User: The target is the hemin uptake protein HemP from Burkholderiales: MLNVVLPTDPPAEPKADAPDTSGGACQLPLRLRSVDLLQGTDEVLIEHEGACYRLRRTALGRLILTK

The starting nanobody is: DVQLVESGGGLVQAGGSLRLSCAASGFTISTAIVSWGRQAPGKGREWVSDPDNDTGATYYASSVKGRFTISRDNAKNTLYLQMNNLKPEDTALYYCVKEDFEGYRMSAVWGQGTQVTVSS

Folding the sequences together gives this model.
Amino acid sequence: MLNVVLPTDPPAEPKADAPDTSGGACQLPLRLRSVDLLQGTDEVLIEHEGACYRLRRTALGRLILTK
Amino acid sequence: DVQLVESGGGLVQAGGSLRLSCAASGFTISTAIVSWGRQAPGKGREWVSDPDNDTGATYYASSVKGRFTISRDNAKNTLYLQMNNLKPEDTALYYCVKEDFEGYRMSAVWGQGTQVTVSS
Repeated sequence: MLNVVLPTDPPAEPKADAPDTSGGACQLPLRLRSVDLLQGTDEVLIEHEGACYRLRRTALGRLILTK
Repeated sequence: DVQLVESGGGLVQAGGSLRLSCAASGFTISTAIVSWGRQAPGKGREWVSDPDNDTGATYYASSVKGRFTISRDNAKNTLYLQMNNLKPEDTALYYCVKEDFEGYRMSAVWGQGTQVTVSS
């Protein structure tokens, strides 16, 4: 199991300069929210070079990647 | 059929140690996703630790890293949590949870938990 952790602590993201509006400083790497990936589910499959990985949200709030 | 039974809790002074057990029945613990969690009075559930069955790696919440150690005995079908250097803030009901992902939905079986109380 790979311990894939999306950026978890929202730093000052309430500011108007959040990544979706910033044109100045580079916002790489991109930030993705787990709720956007999971879209109301608890598992999404990720196809990678012929393999299938499972991104899962657990009952205790862990975001895990299993094969 | 699927059951998790925690044991090993109790009253201990700060700085002390306890070893918790989570005995599994109705499934093979080494092939399942089973985690330790805890719930302090008046607080939400908190993830504590789980193992990676594929790699053998172990993971811990930052609040317990370096003090708690998770291990598994496959012959006894049991998950353990060794808790050292206990602090009053570790006082909680400790439980294990087995998770299944049928299709894209998670379902969970919860143990009843074992109480750990750390006095100062």

Numbering sequentially along each chain, how does it sit?

Expert: All structures and binding effects here are computed, not measured. The binder's CDR3 lies against target residues Thr41 to Glu43 and Arg56 to Leu60. Binder Trp47, Tyr95, Val97 and Trp110 gather around target Leu60, while Asp50 in CDR2 forms a salt bridge with target Arg62. Each mutant is compared with the parent, meaning the best design so far.

User: Is the Glu99Ile mutant a stronger or weaker binder than the parent?

Expert: Neither; it is predicted to be about on par. In CDR3, isoleucine still touches target Thr58 and Ala59 but cannot make glutamate's hydrogen bond to the Ala59 backbone. Nonpolar packing may compensate.

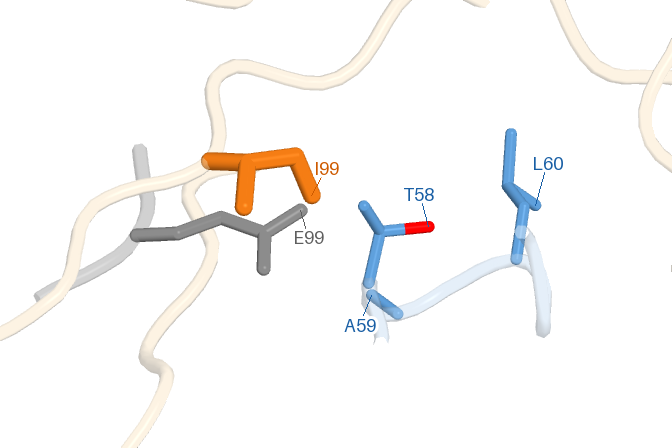
Glu99Ile, with the old side chain gray, the new one orange, and target Thr58, Ala59 and Leu60 blue. These views use one predicted model apiece and draw its polar contacts as dashes; only those that persist from model to model count as bonds in the text.

User: If Tyr59Phe were made, would you call the result stronger or weaker?

Expert: Comparable to before, as modelled. Without its hydroxyl, this CDR2 ring leaves target Asn3 but stays against target Arg62, so the hydroxyl seems dispensable.

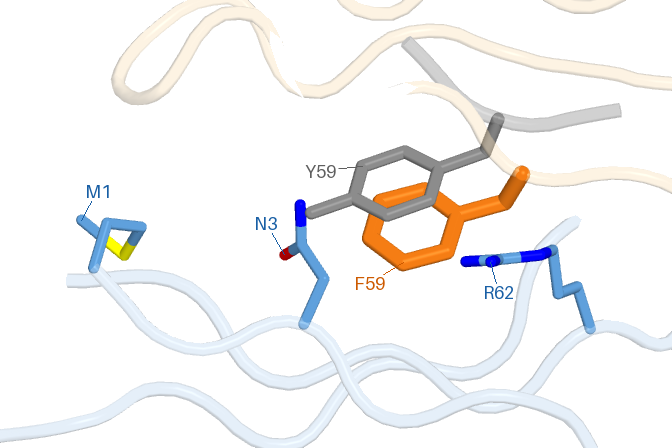
Tyr59Phe beside target Met1, Asn3 and Arg62.

User: Does Phe101Asp make the nanobody bind better?

Expert: No, predicted binding stays about the same. The CDR3 ring spans target Asp42, Glu43 and Arg56 to Thr58, whereas aspartate only grazes Arg56. The binder shifts and loses hydrogen bonds to target Asp42, perhaps offset by a new one from its Asp100 backbone to target Arg56.

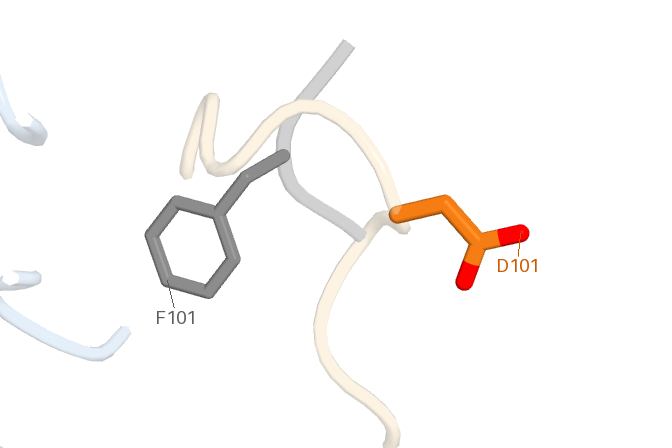
Phe101Asp, with the old binder laid onto the new pose.

User: Would Asp50Gln count as affinity maturation?

Expert: No, computed affinity stays flat. The salt bridge to target Arg62 becomes a hydrogen bond, and binder Arg45 gains contact with target Leu60. A neutral polar partner apparently suffices for the target arginine.

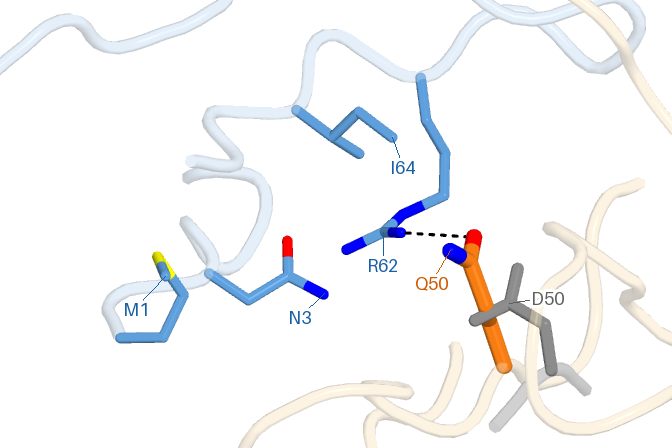
Asp50Gln near target Met1, Asn3, Arg62 and Ile64.

User: Is Met106Thr stronger or weaker than the parent?

Expert: About level, by prediction. The shorter CDR3 side chain no longer reaches target Ala59, but it still rests on target Asp42, and the backbone keeps its hydrogen bond to that residue.

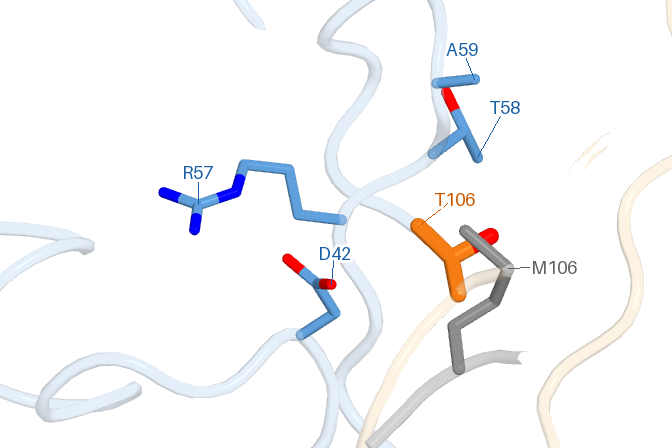
Met106Thr with target Asp42 and Arg57 to Ala59.

User: If Met106Tyr were made, which way would binding go?

Expert: It is expected to weaken. Methionine fits against target Asp42 and Ala59, while the tyrosine mutant cannot be placed reliably. A rigid ring may be too bulky here, though no contacts confirm that.

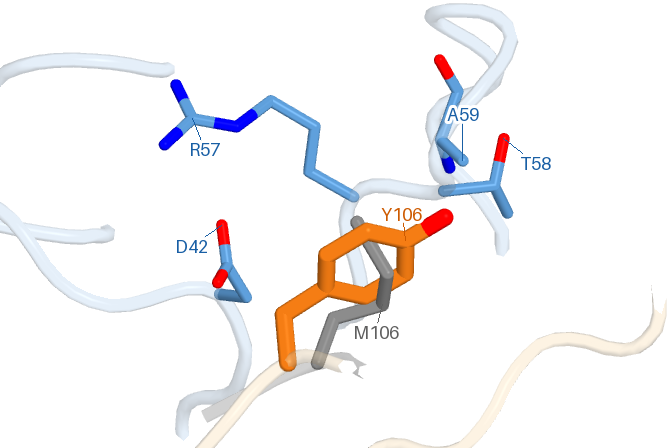
Met106Tyr laid onto the earlier pose, with target Asp42 and Arg57 to Ala59.

User: Does Tyr59Gln improve binding?

Expert: Yes, predicted binding goes up, and this mutant becomes the parent. Position 59 trades target Asn3 and Arg62 for Val5 as the binder repositions. Binder Asp54 and Thr55 gain hydrogen bonds to the target backbone at Lys67 and Leu65, respectively. Replacing the ring with a flexible side chain may let CDR2 settle there.

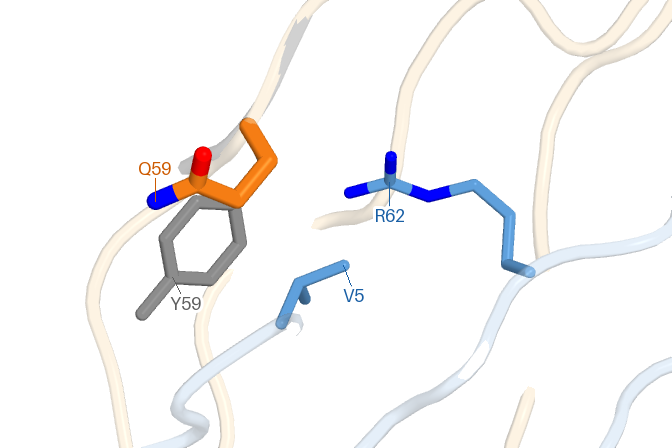
Tyr59Gln with target Val5 and Arg62, the old binder laid onto the new pose.

User: Would Tyr104Gly be an affinity-maturing mutation?

Expert: Yes, modelled affinity rises, and the mutation joins Gln59 in the parent. This CDR3 position gives up ring contacts with target Thr41 and Glu43 but keeps its backbone hydrogen bonds to the Asp42 and Glu43 backbone. The pose moves, and binder Arg105 loses its hydrogen bond to target Gly40. Glycine's flexibility may let the backbones pair with less strain.

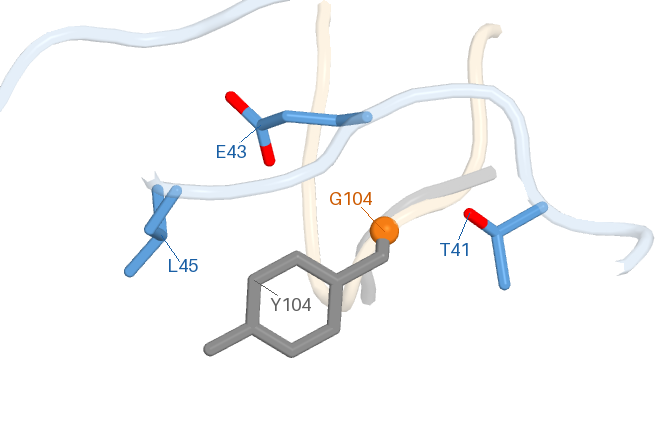
Tyr104Gly beside target Thr41, Glu43 and Leu45.

User: Is Phe101Ser stronger or weaker than this parent?

Expert: Far weaker, in the prediction. Phenylalanine lies across target Asp42, Glu43, Arg56 and Arg57, and with serine no dependable binding arrangement emerges. A small polar group probably cannot replace that broad contact in this parent.

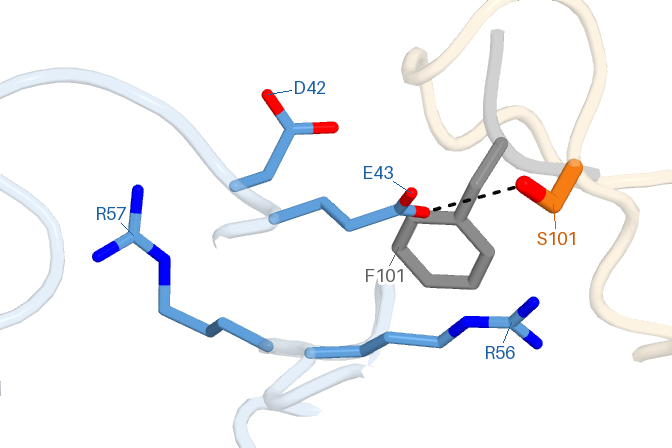
Phe101Ser with target Asp42, Glu43, Arg56 and Arg57.

User: If Asp54Phe were made, how would you rate the result?

Expert: Comparable in predicted strength. This CDR2 residue leaves target Lys67 for Thr58 and Ile64, and binder Arg105 regains its bond to target Gly40. However, binder Ile33 loses its packing and Thr55 its bond to target Leu65, so gains and losses may cancel.

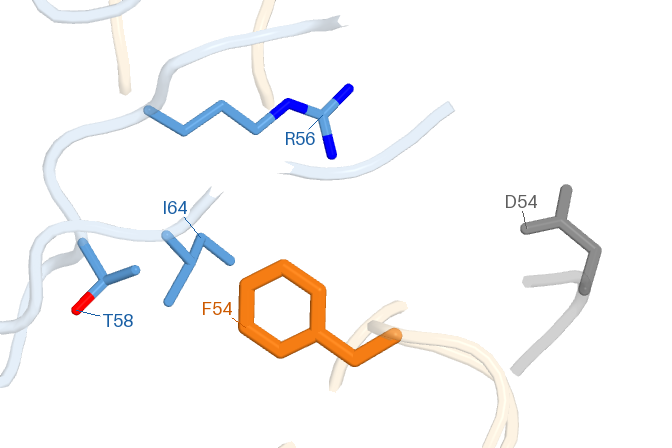
Asp54Phe with target Arg56, Thr58 and Ile64, the old binder laid onto the new pose.

User: Does Asp50Glu make it bind better?

Expert: No, computed binding hardly changes. Both acids form the salt bridge with target Arg62, whose flexible side chain presumably accommodates the extra length.

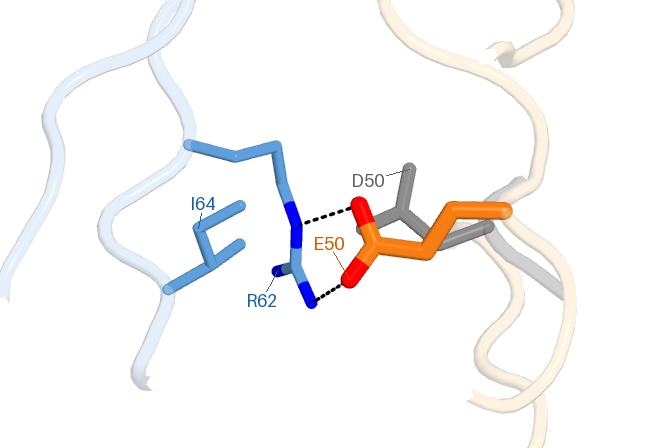
Asp50Glu beside target Arg62 and Ile64.

User: Would Val97Leu mature the affinity?

Expert: No, affinity is predicted to stay flat. Either aliphatic side chain offers target Leu60 a hydrophobic surface. Binder Ile33 and Thr55 lose some packing at no evident cost.

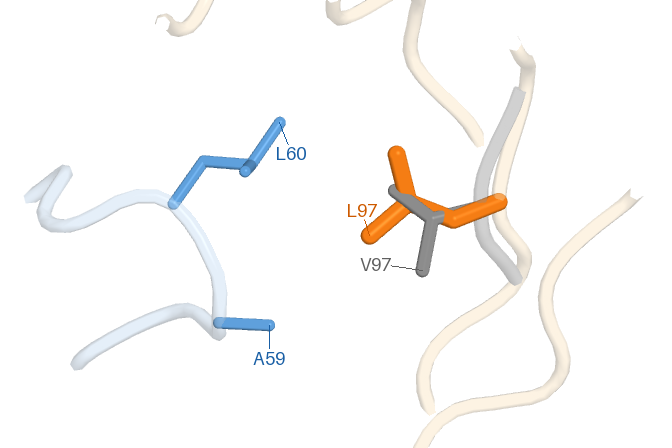
Val97Leu with target Ala59 and Leu60, the old binder laid onto the new pose.

User: Is Phe101Pro a stronger or weaker binder than the parent?

Expert: Much weaker, as modelled. The ring covering target Asp42, Glu43, Arg56 and Arg57 is gone, and the mutant's placement is uncertain. Proline offers less surface and restricts the backbone, which could distort CDR3.

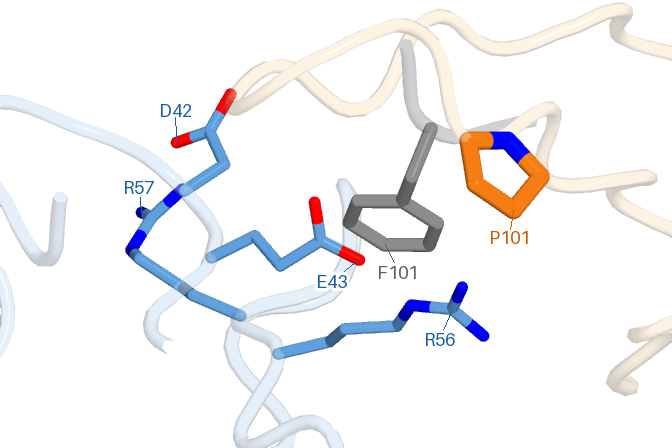
Phe101Pro with target Asp42, Glu43, Arg56 and Arg57.

User: If Thr28Ser were made, would binding be stronger or weaker?

Expert: Neither; it is expected to be much as before. At this CDR1 position, neither residue touches the target consistently, so losing a methyl group probably matters little.

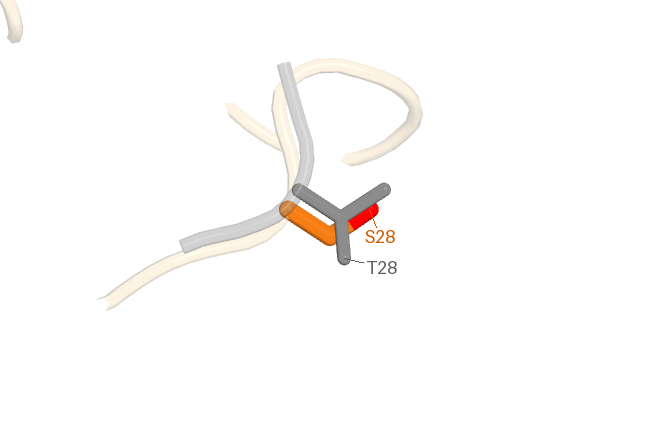
A close-up of Thr28Ser.

User: Does Phe101Trp help binding?

Expert: No, predicted binding is about the same. Tryptophan keeps phenylalanine's contacts, reaches target Thr58 and hydrogen-bonds to the target backbone at Asp42 and Arg57. But the binder shifts, costing its Ile33 contacts and the Thr55 bond to target Leu65, which may erase the gain.

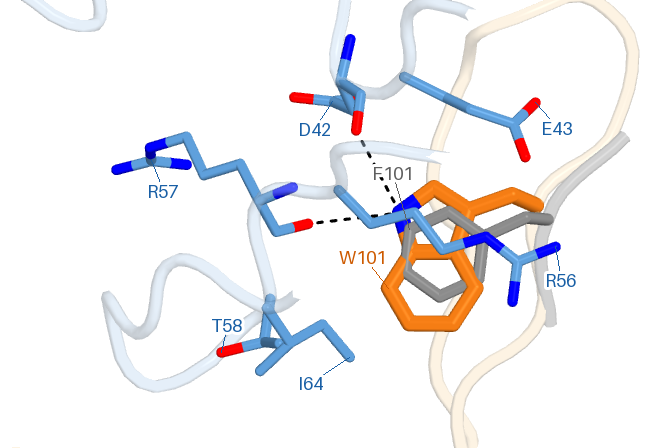
Phe101Trp with target Asp42, Glu43 and Arg56 to Thr58, the old binder laid onto the new pose.

User: Would Gly104Ala be considered affinity-maturing?

Expert: No, it erodes predicted affinity. Alanine keeps the backbone pairing and touches target Thr41, but binder Ile33 leaves target Arg56 and Ile64, and binder Thr55 loses its hydrogen bond. Since tyrosine also trails glycine, even a small side chain may constrain this loop unfavorably.

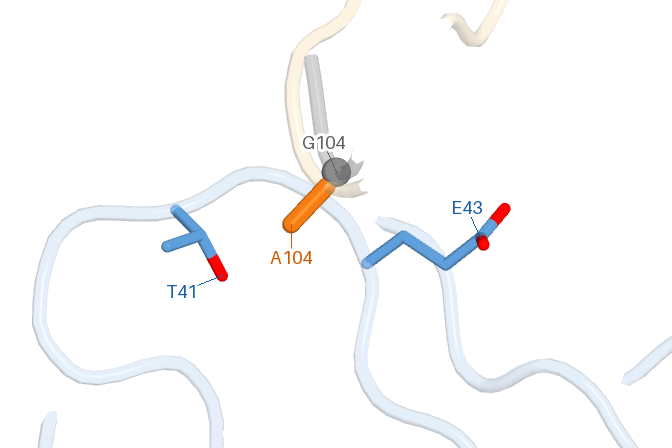
Gly104Ala beside target Thr41 and Glu43.

User: Is Glu99Asp stronger or weaker than the parent?

Expert: Stronger, by prediction, so it is carried forward. Aspartate keeps the contact with target Thr58 and the hydrogen bond to the Ala59 backbone, while no longer packing against Ala59. A shorter side chain may sacrifice less freedom in forming that bond, but the contacts alone do not explain the gain.

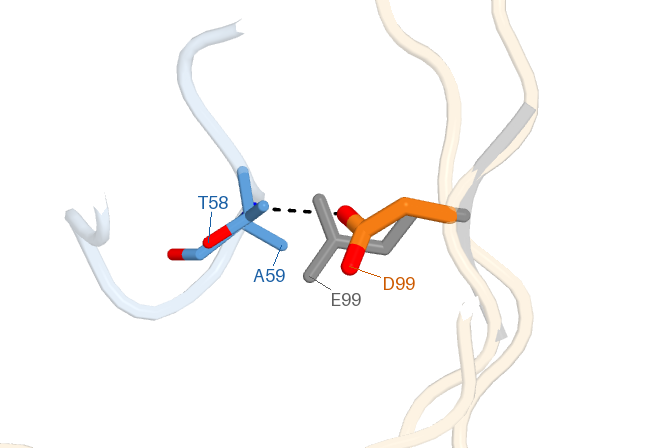
Glu99Asp with target Thr58 and Ala59, the old binder laid onto the new pose.

User: Which design ranks highest overall?

Expert: Tyr59Gln+Glu99Asp+Tyr104Gly, predicted to bind far better than the start, with moderate confidence in its modelled interface. Its sequence is: DVQLVESGGGLVQAGGSLRLSCAASGFTISTAIVSWGRQAPGKGREWVSDPDNDTGATQYASSVKGRFTISRDNAKNTLYLQMNNLKPEDTALYYCVKDDFEGGRMSAVWGQGTQVTVSS

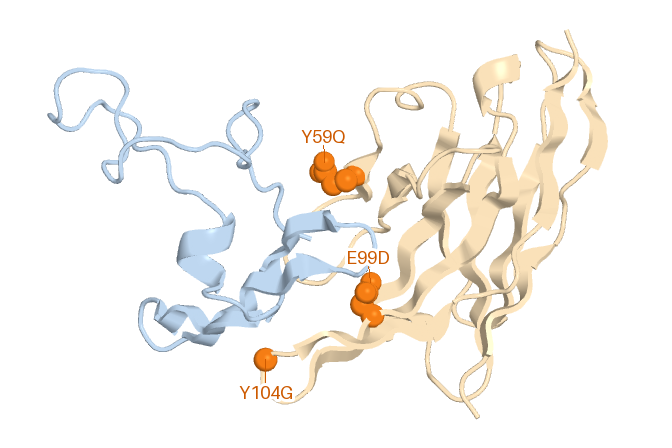
The final complex, with the target pale blue, the binder pale orange and the side chains that differ from the start as orange spheres.

User: What does HemP want from a binder?

Expert: The predictions favor a design with binder Trp47, Tyr95, Val97 and Trp110 forming a hydrophobic cradle for target Leu60. Only position 97 is varied there, and leucine serves equally. Facing target Arg62, binder position 50 accepts either acid or glutamine. Binder Ile33 rests on target Arg56 and Ile64, and binder Thr55 bonds to the target Leu65 backbone. Glutamine is preferred over a ring at position 59, perhaps indirectly, since it has no steady contact in the final complex.

In CDR3, they favor aspartate at 99 for the target Ala59 backbone, an aromatic ring at 101, glycine at 104 to pair with target Asp42 and Glu43, and methionine or threonine at 106. They disfavor alanine or tyrosine at 104, tyrosine at 106, and especially serine or proline at 101, although aspartate there is tolerated in the starting design.